# A minibinder for a DUF1569 domain-containing protein

The target was a DUF1569 domain-containing protein from a Saprospiraceae bacterium.

Target sequence: MTNKRNFLLTEFVSLLKTLDHKTKGEWGLMNPHQMVEHLTYSFMLANGKLKAEKLLSPEENIPKLQSWLLSPKLMKENIDNPLIPKTPPAPKHDNYQESIEKLYVEIQKMFEVYDQNPEVKILNPFYGDLDLEHNTNLLYKHCLHHLRQFGIQVEYVEG

Starting binder sequence: QLLSAYEQLKALYTALVDQMEAFPGNYYSDDDEETEEEKKEIEKIYKETKKELEKEIKKYEKKQ

This is the structural model for those sequences.
């Protein structure tokens, strides 16, 4: 867990700062600024600031889905997801650096929540109740997915 | 910092859509060695979860 935690708290943020905030991704409709603000909500769900009300996945699928989170498999690229708005929301904050700082705060909060209560599980509507290991793996894979979206390849780290 | 009730619902909705984009049930990786049965199971999980998300999205749209 330490390797993925260190990546999310350090290298990931540094890599985001290298992107031109209005560049076009290899797929999807978001630019990096929109993507950073989009990921901020994913970390707010992961750290419990946004509370999911219920599980959306069939309960019988949860063991398999959680097993996938712990595997080294990566998220699919080039997804044409019809549920994503054709016009992504304009950035909420005026500049890209501010949006990165807000994201960093939510990443820190996720680890702080688990550091304060190591046994807590936080509901994800798709993956079920997630402990630190599962939530970290989910968000690590998700962050790698968006880095690849903008042409950044990172070697997968174990642990 | 607290968000308004409307902004919290919108933020949750956005996070759920993002999680769906990343959902592994559509395709794992280019180097996948999964059997045809495993691929069908993944597709089934994806379809079931997508239906539930669409229902939740429609609820939020009706509250507009």
């Amino acid at each position: 867990m330490t390797n993925k935690r260190n990546f999310l708290l350090t290298e990931f943020v540094s890599l985001l700062k290298t992107l031109d905030h209005k560049t076009k991704g290899e797929w999807g409709l978001m630019n990096p600024h929109q993507m950073v603000e989009h990921l901020t909500y994913s970390f707010m769900l992961a750290n419990g600031k946004l509370k999911a009300e219920k599980l959306l996945s069939p309960e019988e699928n949860i063991p398999k889905l959680q097993s996938w989170l712990l595997s080294p498999k990566l998220m699919k690229e080039n997804i044409d997801n019809p549920l994503i708005p054709k016009t992504p929301p304009a950035p909420k904050h005026d500049n890209y650096q501010e949006s990165i700082e807000k994201l960093y705060v939510e990443i820190q909060k996720m680890f702080e929540v688990y550091d304060q209560n190591p046994e807590v599980k936080i509901l994800n509507p798709f993956y079920g109740d997630l402990d630190l290991e599962h939530n970290t793996n989910l968000l690590y894979k998700h962050c790698l997915h968006h880095l690849r979206q903008f042409g950044i390849q990172v070697e997968y780290v174990e642990g | 910092q607290l968000l308004s009730a409307y902004e919290q619902l919108k933020a949750l909705y956005t996070a759920l859509v993002d999680q769906m984009e990343a959902f592994p049930g559509n395709y794992y990786s280019d180097d996948d060695e999964e059997t045809e049965e495993e691929k069908k199971e993944i597709e089934k999980i994806y379809k079931e979860t997508k239906k539930e998300l669409e229902k939740e999205i429609k609820k939020y749209e009706k509250k507009q």

All structures and effects on binding described here were computed, and none has been tested by experiment.

## Contacts along the two helices and their connecting loop

The first mutant was A11I/P24A. Ala11, in the binder's first helix, lay against the target's Tyr41 and Leu50, while Pro24, in the following loop, rested on the target's Trp68 and Tyr127. The double mutation spared predicted affinity, and the starting design remained the running best. Ile11 touched only Tyr41, and Ala24 made no lasting contact, but the backbone of binder Gln19 gained a hydrogen bond to Tyr127. Gains and losses may have canceled.

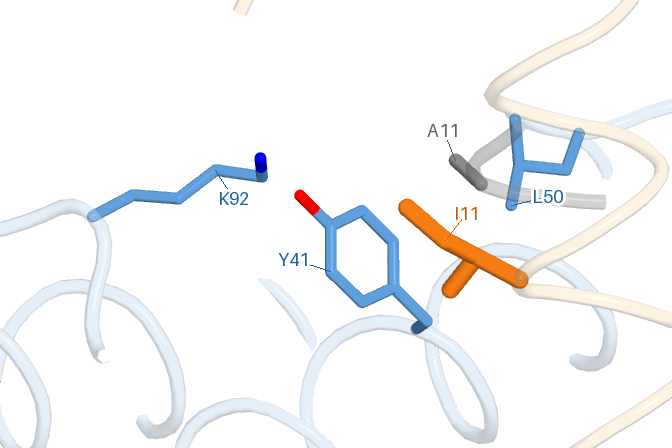
The A11I substitution beside target Tyr41, Leu50 and Lys92, with the old side chain gray, the new one orange and target residues blue. In every panel, a dashed line is a polar contact in that particular model; the text follows the consensus of the predictions, so the two can differ.

Y28F removed the hydroxyl from a binder loop tyrosine that leaned on the target's Lys73. Neither the running best nor this mutant emerged as the better predicted binder, and Tyr28 stayed. Phe28 had no consistent partner, which suggested that the Lys73 contact was worth little.

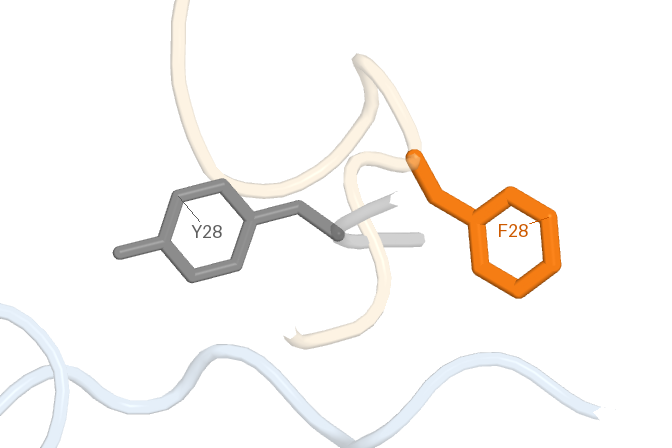
The Y28F substitution, with the old binder overlaid on the new pose and no target residue near enough to draw.

E48I replaced a glutamate in the binder's second helix that touched the target's Pro58. Predicted affinity was essentially unchanged, and the substitution was not kept. Isoleucine met the same proline, so exchanging the charge for a branched hydrocarbon apparently added little.

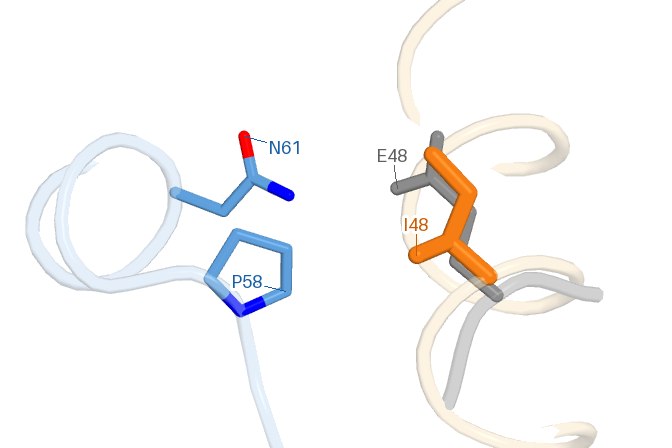
The E48I substitution near target Pro58 and Asn61.

## The first helix and the adjoining loop

A22L enlarged an alanine at the end of the binder's first helix, where it contacted the target's Met75. The mutation boosted predicted affinity, and this mutant became the running best. Leucine kept Met75 and also reached the target's His142 and His145. It probably filled space that a methyl group had left open, outweighing the loss of binder Asp18's contacts with target His38.

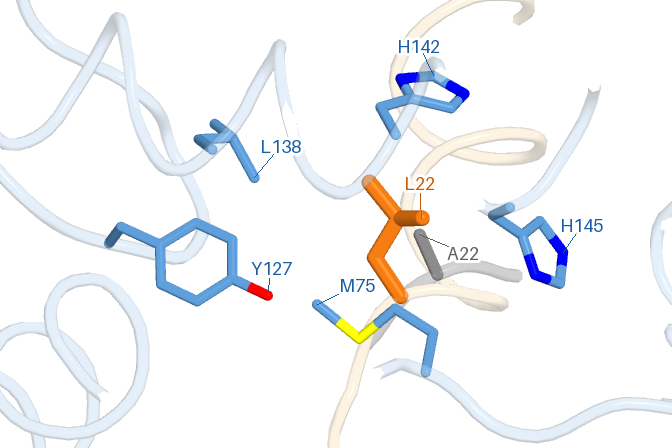
The A22L substitution among target Met75, Tyr127, Leu138, His142 and His145.

E21M altered the neighboring binder residue. Glu21 lay against the target's Ile79, Asn81 and His145 and formed hydrogen bonds with the latter two. Of the two designs, the running best was the better predicted binder. Methionine touched Ile79, Asp80 and Asn81, but lost His145 and both hydrogen bonds. Nonpolar contact seemed a poor exchange for a carboxylate with well-placed partners.

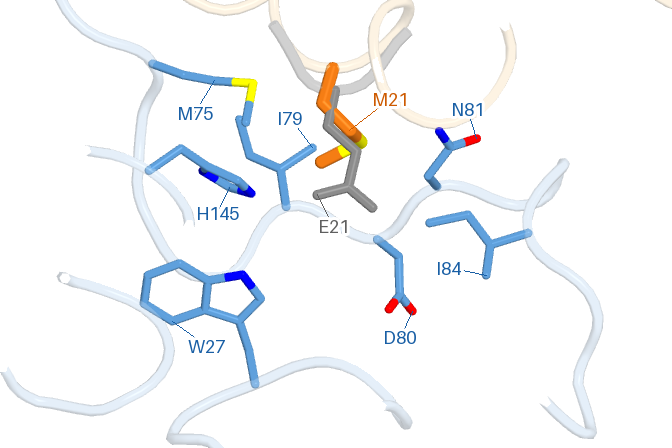
The E21M substitution near target Ile79, Asp80, Asn81 and His145.

Q19E/F23Y changed two binder residues that touched the target's Phe126. Gln19 also formed a hydrogen bond with target Asn124, and Phe23, at the start of the loop, contacted target Leu65. Predicted affinity fell sharply, and the pair was dropped. Both new residues retained those contacts, and Tyr23 added a hydrogen bond to target Ser57, although binder Val17 and Glu21 lost theirs to target Asn81. Burying a charge or a hydroxyl among nonpolar groups may have been costly, but neither substitution could be blamed individually.

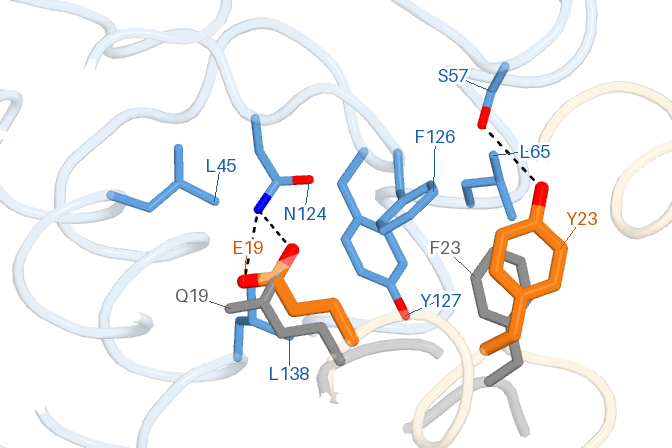
The Q19E/F23Y substitutions with target Ser57, Leu65, Asn124, Phe126 and Tyr127.

A11V/T14I modified adjacent turns of the binder's first helix. Ala11 touched the target's Tyr41 and Leu50, and Thr14 touched its His38 and Tyr41. The mutation raised predicted affinity, and both substitutions joined A22L in the running best. Val11 and Ile14 kept the same partners, while binder Leu12 gained target Leu50 and binder Asp18 returned to His38. More hydrocarbon probably covered the surface around Tyr41 better, though the share of each substitution was unknown.

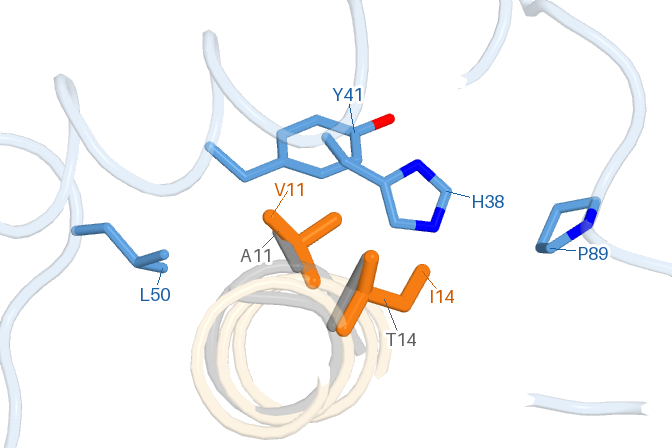
The A11V/T14I substitutions beside target His38, Tyr41, Leu50 and Pro89.

Q19L/E54D made one substitution in each binder helix. Gln19 now touched the target's Ser42, Phe126 and His142 and hydrogen-bonded to its Asn124, while Glu54 rested on target Leu83. The running best was by far the better predicted binder. In the mutant, Leu19 retained only Phe126, the shorter Asp54 had no stable partner, and the binder shifted, losing contacts at its Leu12 and Ala15. Leucine cannot reproduce an amide's hydrogen bonds, which may have unsettled the helix, although Asp54 could also have contributed.

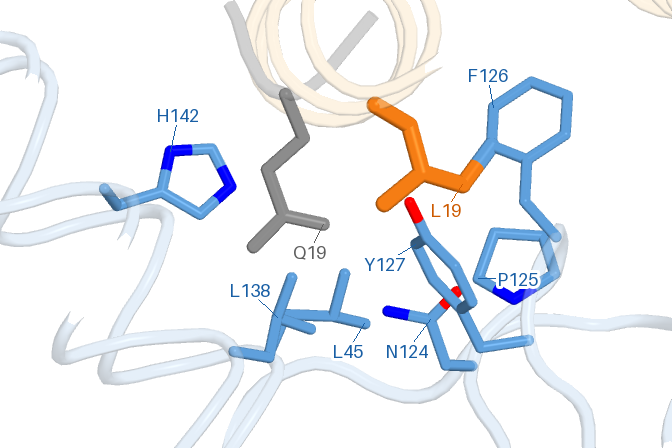
The Q19L substitution near target Asn124, Phe126, Leu138 and His142.

Y28E put an acid in place of the binder's loop tyrosine, which by now lay on the target's Lys76. Predicted affinity was reduced, so Tyr28 was retained. Glutamate only grazed the target's Leu74, Lys76 and Glu77. Since phenylalanine had been tolerated, the loss of the ring or a negative charge near Glu77 was a likelier cause than the missing hydroxyl.

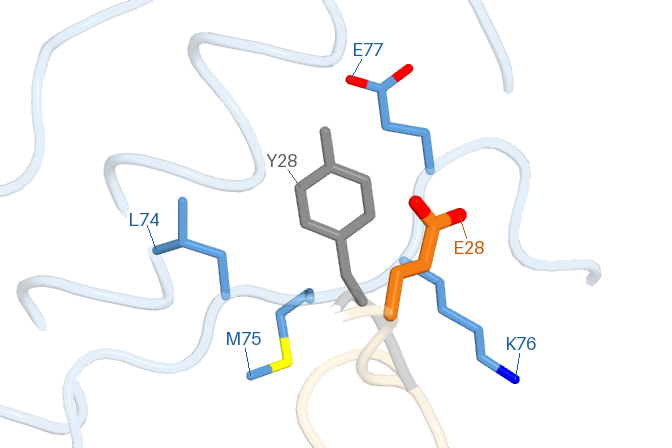
The E28 side chain of Y28E beside target Leu74, Met75, Lys76 and Glu77.

E21T shortened the binder glutamate that lay against, and hydrogen-bonded to, the target's Asn81 and His145. The mutation severely compromised predicted affinity and was discarded. Threonine touched only target Ile79, and farther along the helix, binder Val11 and Ile14 lost contacts. Methionine had length without the carboxylate, and threonine had polarity without the reach, so this site appeared to need both.

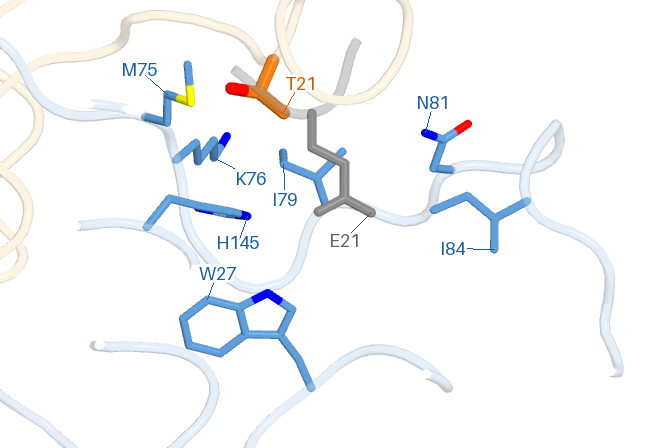
The E21T substitution near target Ile79, Asn81 and His145.

## The second helix

E48F introduced a ring where binder Glu48 touched the target's Pro58 and hydrogen-bonded to its Asn61. This time the better predicted binder was the mutant, which became the running best. Phe48 gave up the hydrogen bond and kept Pro58. Elsewhere, binder Leu12 gained target Ala52, and binder Gln19 gained a hydrogen bond to target His142. Aromatic faces stack well against proline, which could explain why phenylalanine helped where isoleucine had not.

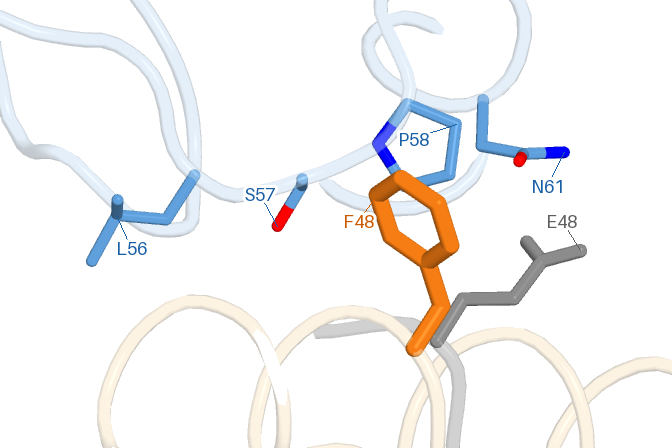
The E48F substitution beside target Leu56, Ser57, Pro58 and Asn61.

T49L/K50V changed the next two binder positions. Thr49 sat against the target's Leu56, Ser57 and Phe126, with a hydrogen bond to Ser57, whereas Lys50 only brushed target Pro82 and Leu83. Predicted affinity was greatly reduced, and neither substitution was kept. Leu49 had the same neighbors but no hydrogen bond, and Val50 contacted Leu83. The missing hydroxyl, crowding by leucine, or valine's weak preference for helices could each have contributed.

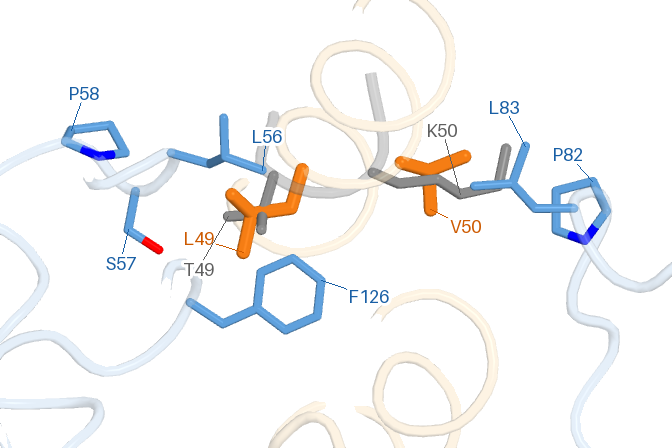
The T49L/K50V substitutions with target Leu56, Ser57, Pro82, Leu83 and Phe126.

## The loop and neighboring helix positions

V17F enlarged a residue in the binder's first helix that nestled against the target's Leu83 and Ile84 and made a backbone hydrogen bond to its Asn81. The mutation weakened predicted affinity considerably, and Val17 stayed. Phenylalanine preserved the hydrogen bond and Leu83 but traded Ile84 for target Pro85, while binder Gln19 lost its hydrogen bond to target His142. The ring was probably too large for the space that valine occupied.

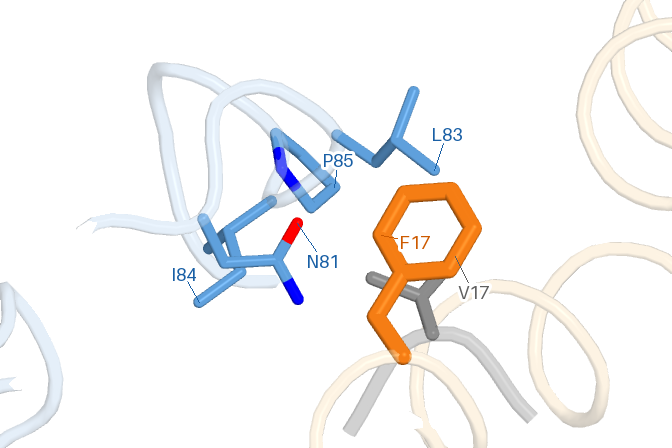
The V17F substitution among target Asn81, Leu83, Ile84 and Pro85.

E34Y replaced a binder loop glutamate that formed a salt bridge with the target's Lys73. Neither design was predicted to be the better binder, so the running best stood. Tyrosine lost the bridge and made only glancing contact with target Trp68. The ion pair apparently contributed little, as is common where water competes for the charges.

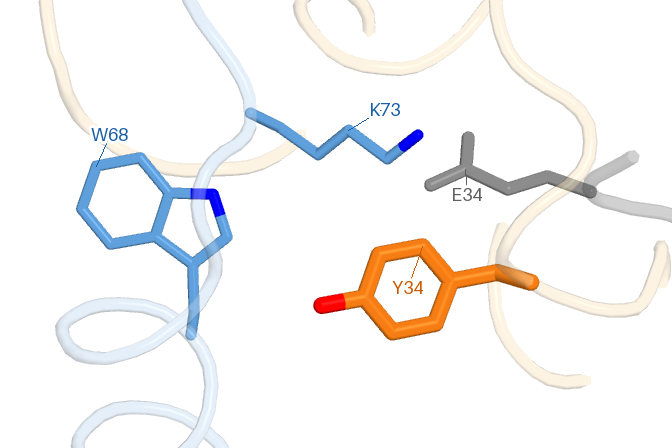
The E34Y substitution near target Trp68 and Lys73.

F23I removed the ring from binder Phe23, which contacted the target's Leu65, Phe126 and Tyr127. Predicted affinity declined, and the substitution was rejected. Isoleucine kept Leu65 and Tyr127 but missed Phe126, and binder Val11, Leu12 and Ile14 also lost contacts. A smaller, branched side chain probably could not span this partly aromatic patch.

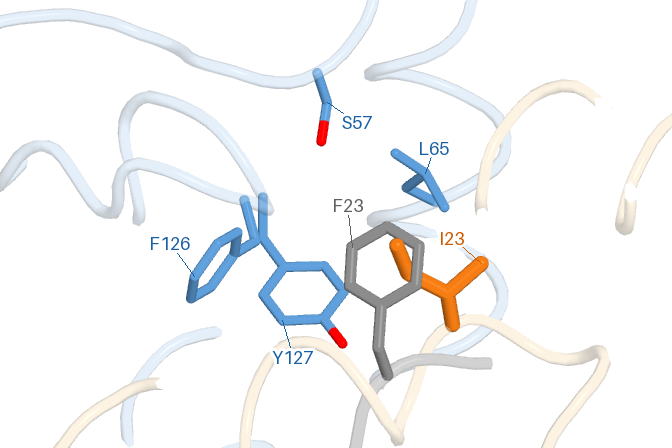
The F23I substitution with target Ser57, Leu65, Phe126 and Tyr127.

P24V replaced the binder proline that lay against the target's Leu65, Trp68 and Tyr127. The mutation strongly compromised predicted affinity and was not adopted. Valine made no persistent contact, and binder Ile14 lost target His38 and Tyr41. Alanine had also lost contact here without an overall penalty, albeit alongside A11I in the starting design. Lost contact alone was therefore an incomplete explanation, and valine's branching may have fitted this bend poorly.

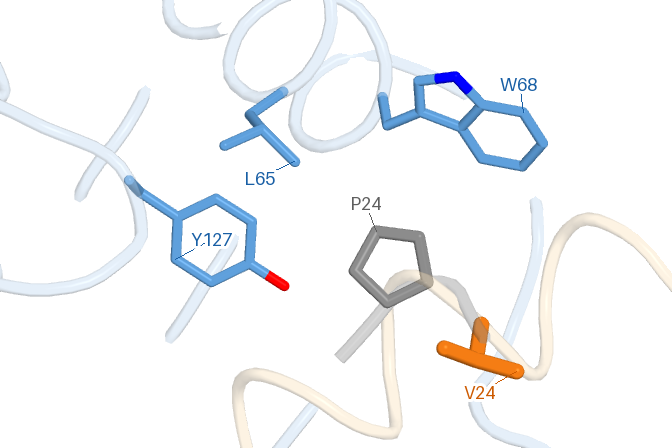
The P24V substitution beside target Leu65, Trp68 and Tyr127.

Q19H/I45S again involved both binder helices. Gln19 hydrogen-bonded to the target's Asn124 and His142 and touched its Leu138, while Ile45 lay on target Asn61 and Leu65. The running best was the better predicted binder by a wide margin. The mutant shifted on the target, with His19 touching only Phe126. Ser45 touched Pro58 and hydrogen-bonded to Asn61 but left Leu65. Losing either the glutamine's hydrogen bonds or the isoleucine's nonpolar contact could have displaced the binder.

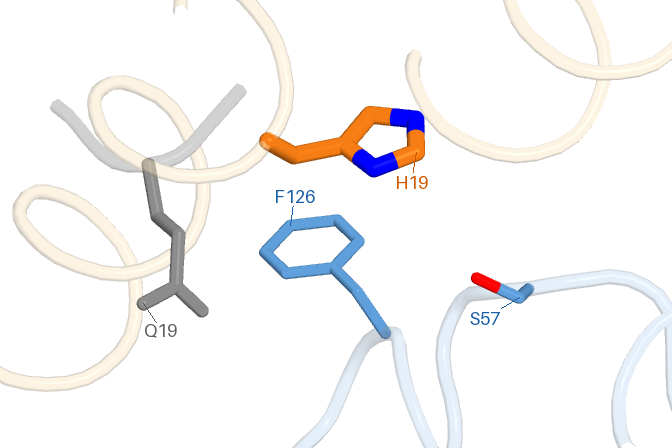
The Q19H substitution near target Ser57 and Phe126, with the old binder overlaid on the new pose.

P24W placed an indole where binder Pro24 met the target's Leu65, Trp68 and Tyr127. Predicted affinity dropped steeply, and proline was retained. Tryptophan merely skimmed Leu65, binder Ile14 again lost its partners, and binder Val17 lost its backbone hydrogen bond to target Asn81. Together with the alanine and valine results, this suggested a site with little tolerance for bulk or branching.

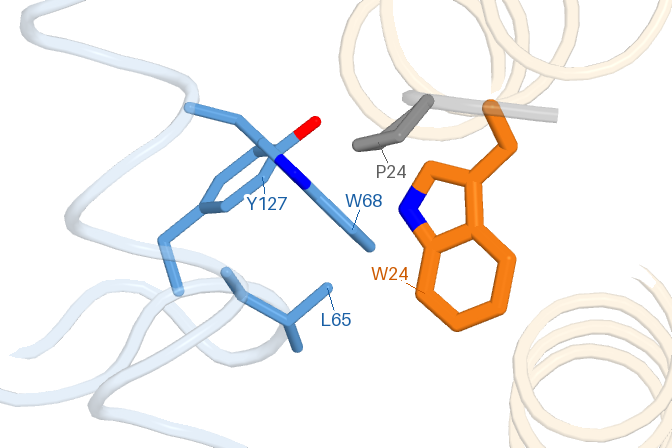
The P24W substitution beside target Leu65, Trp68 and Tyr127.

## What the target wants from a binder

The best design overall carried A11V/T14I/A22L/E48F. It was predicted to bind far better than the starting design, and its interface was modeled with confidence.

Final binder sequence: QLLSAYEQLKVLYIALVDQMELFPGNYYSDDDEETEEEKKEIEKIYKFTKKELEKEIKKYEKKQ

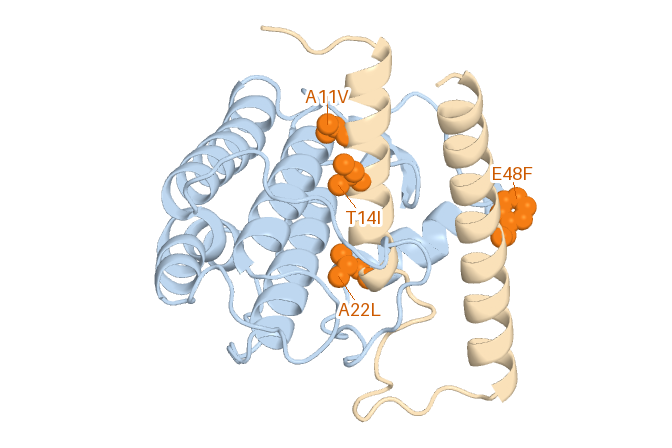
The final complex, with the target pale blue, the binder pale orange and the side chains that differ from the start shown as orange spheres.

The predictions favored nonpolar side chains matched in size to their sites. On the binder's first helix, these were Val11 and Ile14 together over the target's Tyr41, a compact Val17 against its Leu83 and Ile84, and Leu22 reaching its Met75, His142 and His145. In the loop, they favored Phe23 and Pro24 against the target's Leu65 and Tyr127, and a ring at binder position 28. On the second helix, they favored an aromatic residue at position 48 over target Pro58.

The predictions also favored keeping particular polar groups, most clearly binder Glu21, with its hydrogen bonds to target Asn81 and His145. Binder Gln19, bonded to target Asn124 and His142, and binder Thr49, bonded to target Ser57, also looked worth preserving, although they were changed only in double mutants. The salt bridge from binder Glu34 appeared dispensable. The changes to avoid, by these estimates, were added bulk at binder positions 17 and 24, loss of the ring at 23, an acid at 28, and loss of the long polar side chain at 21.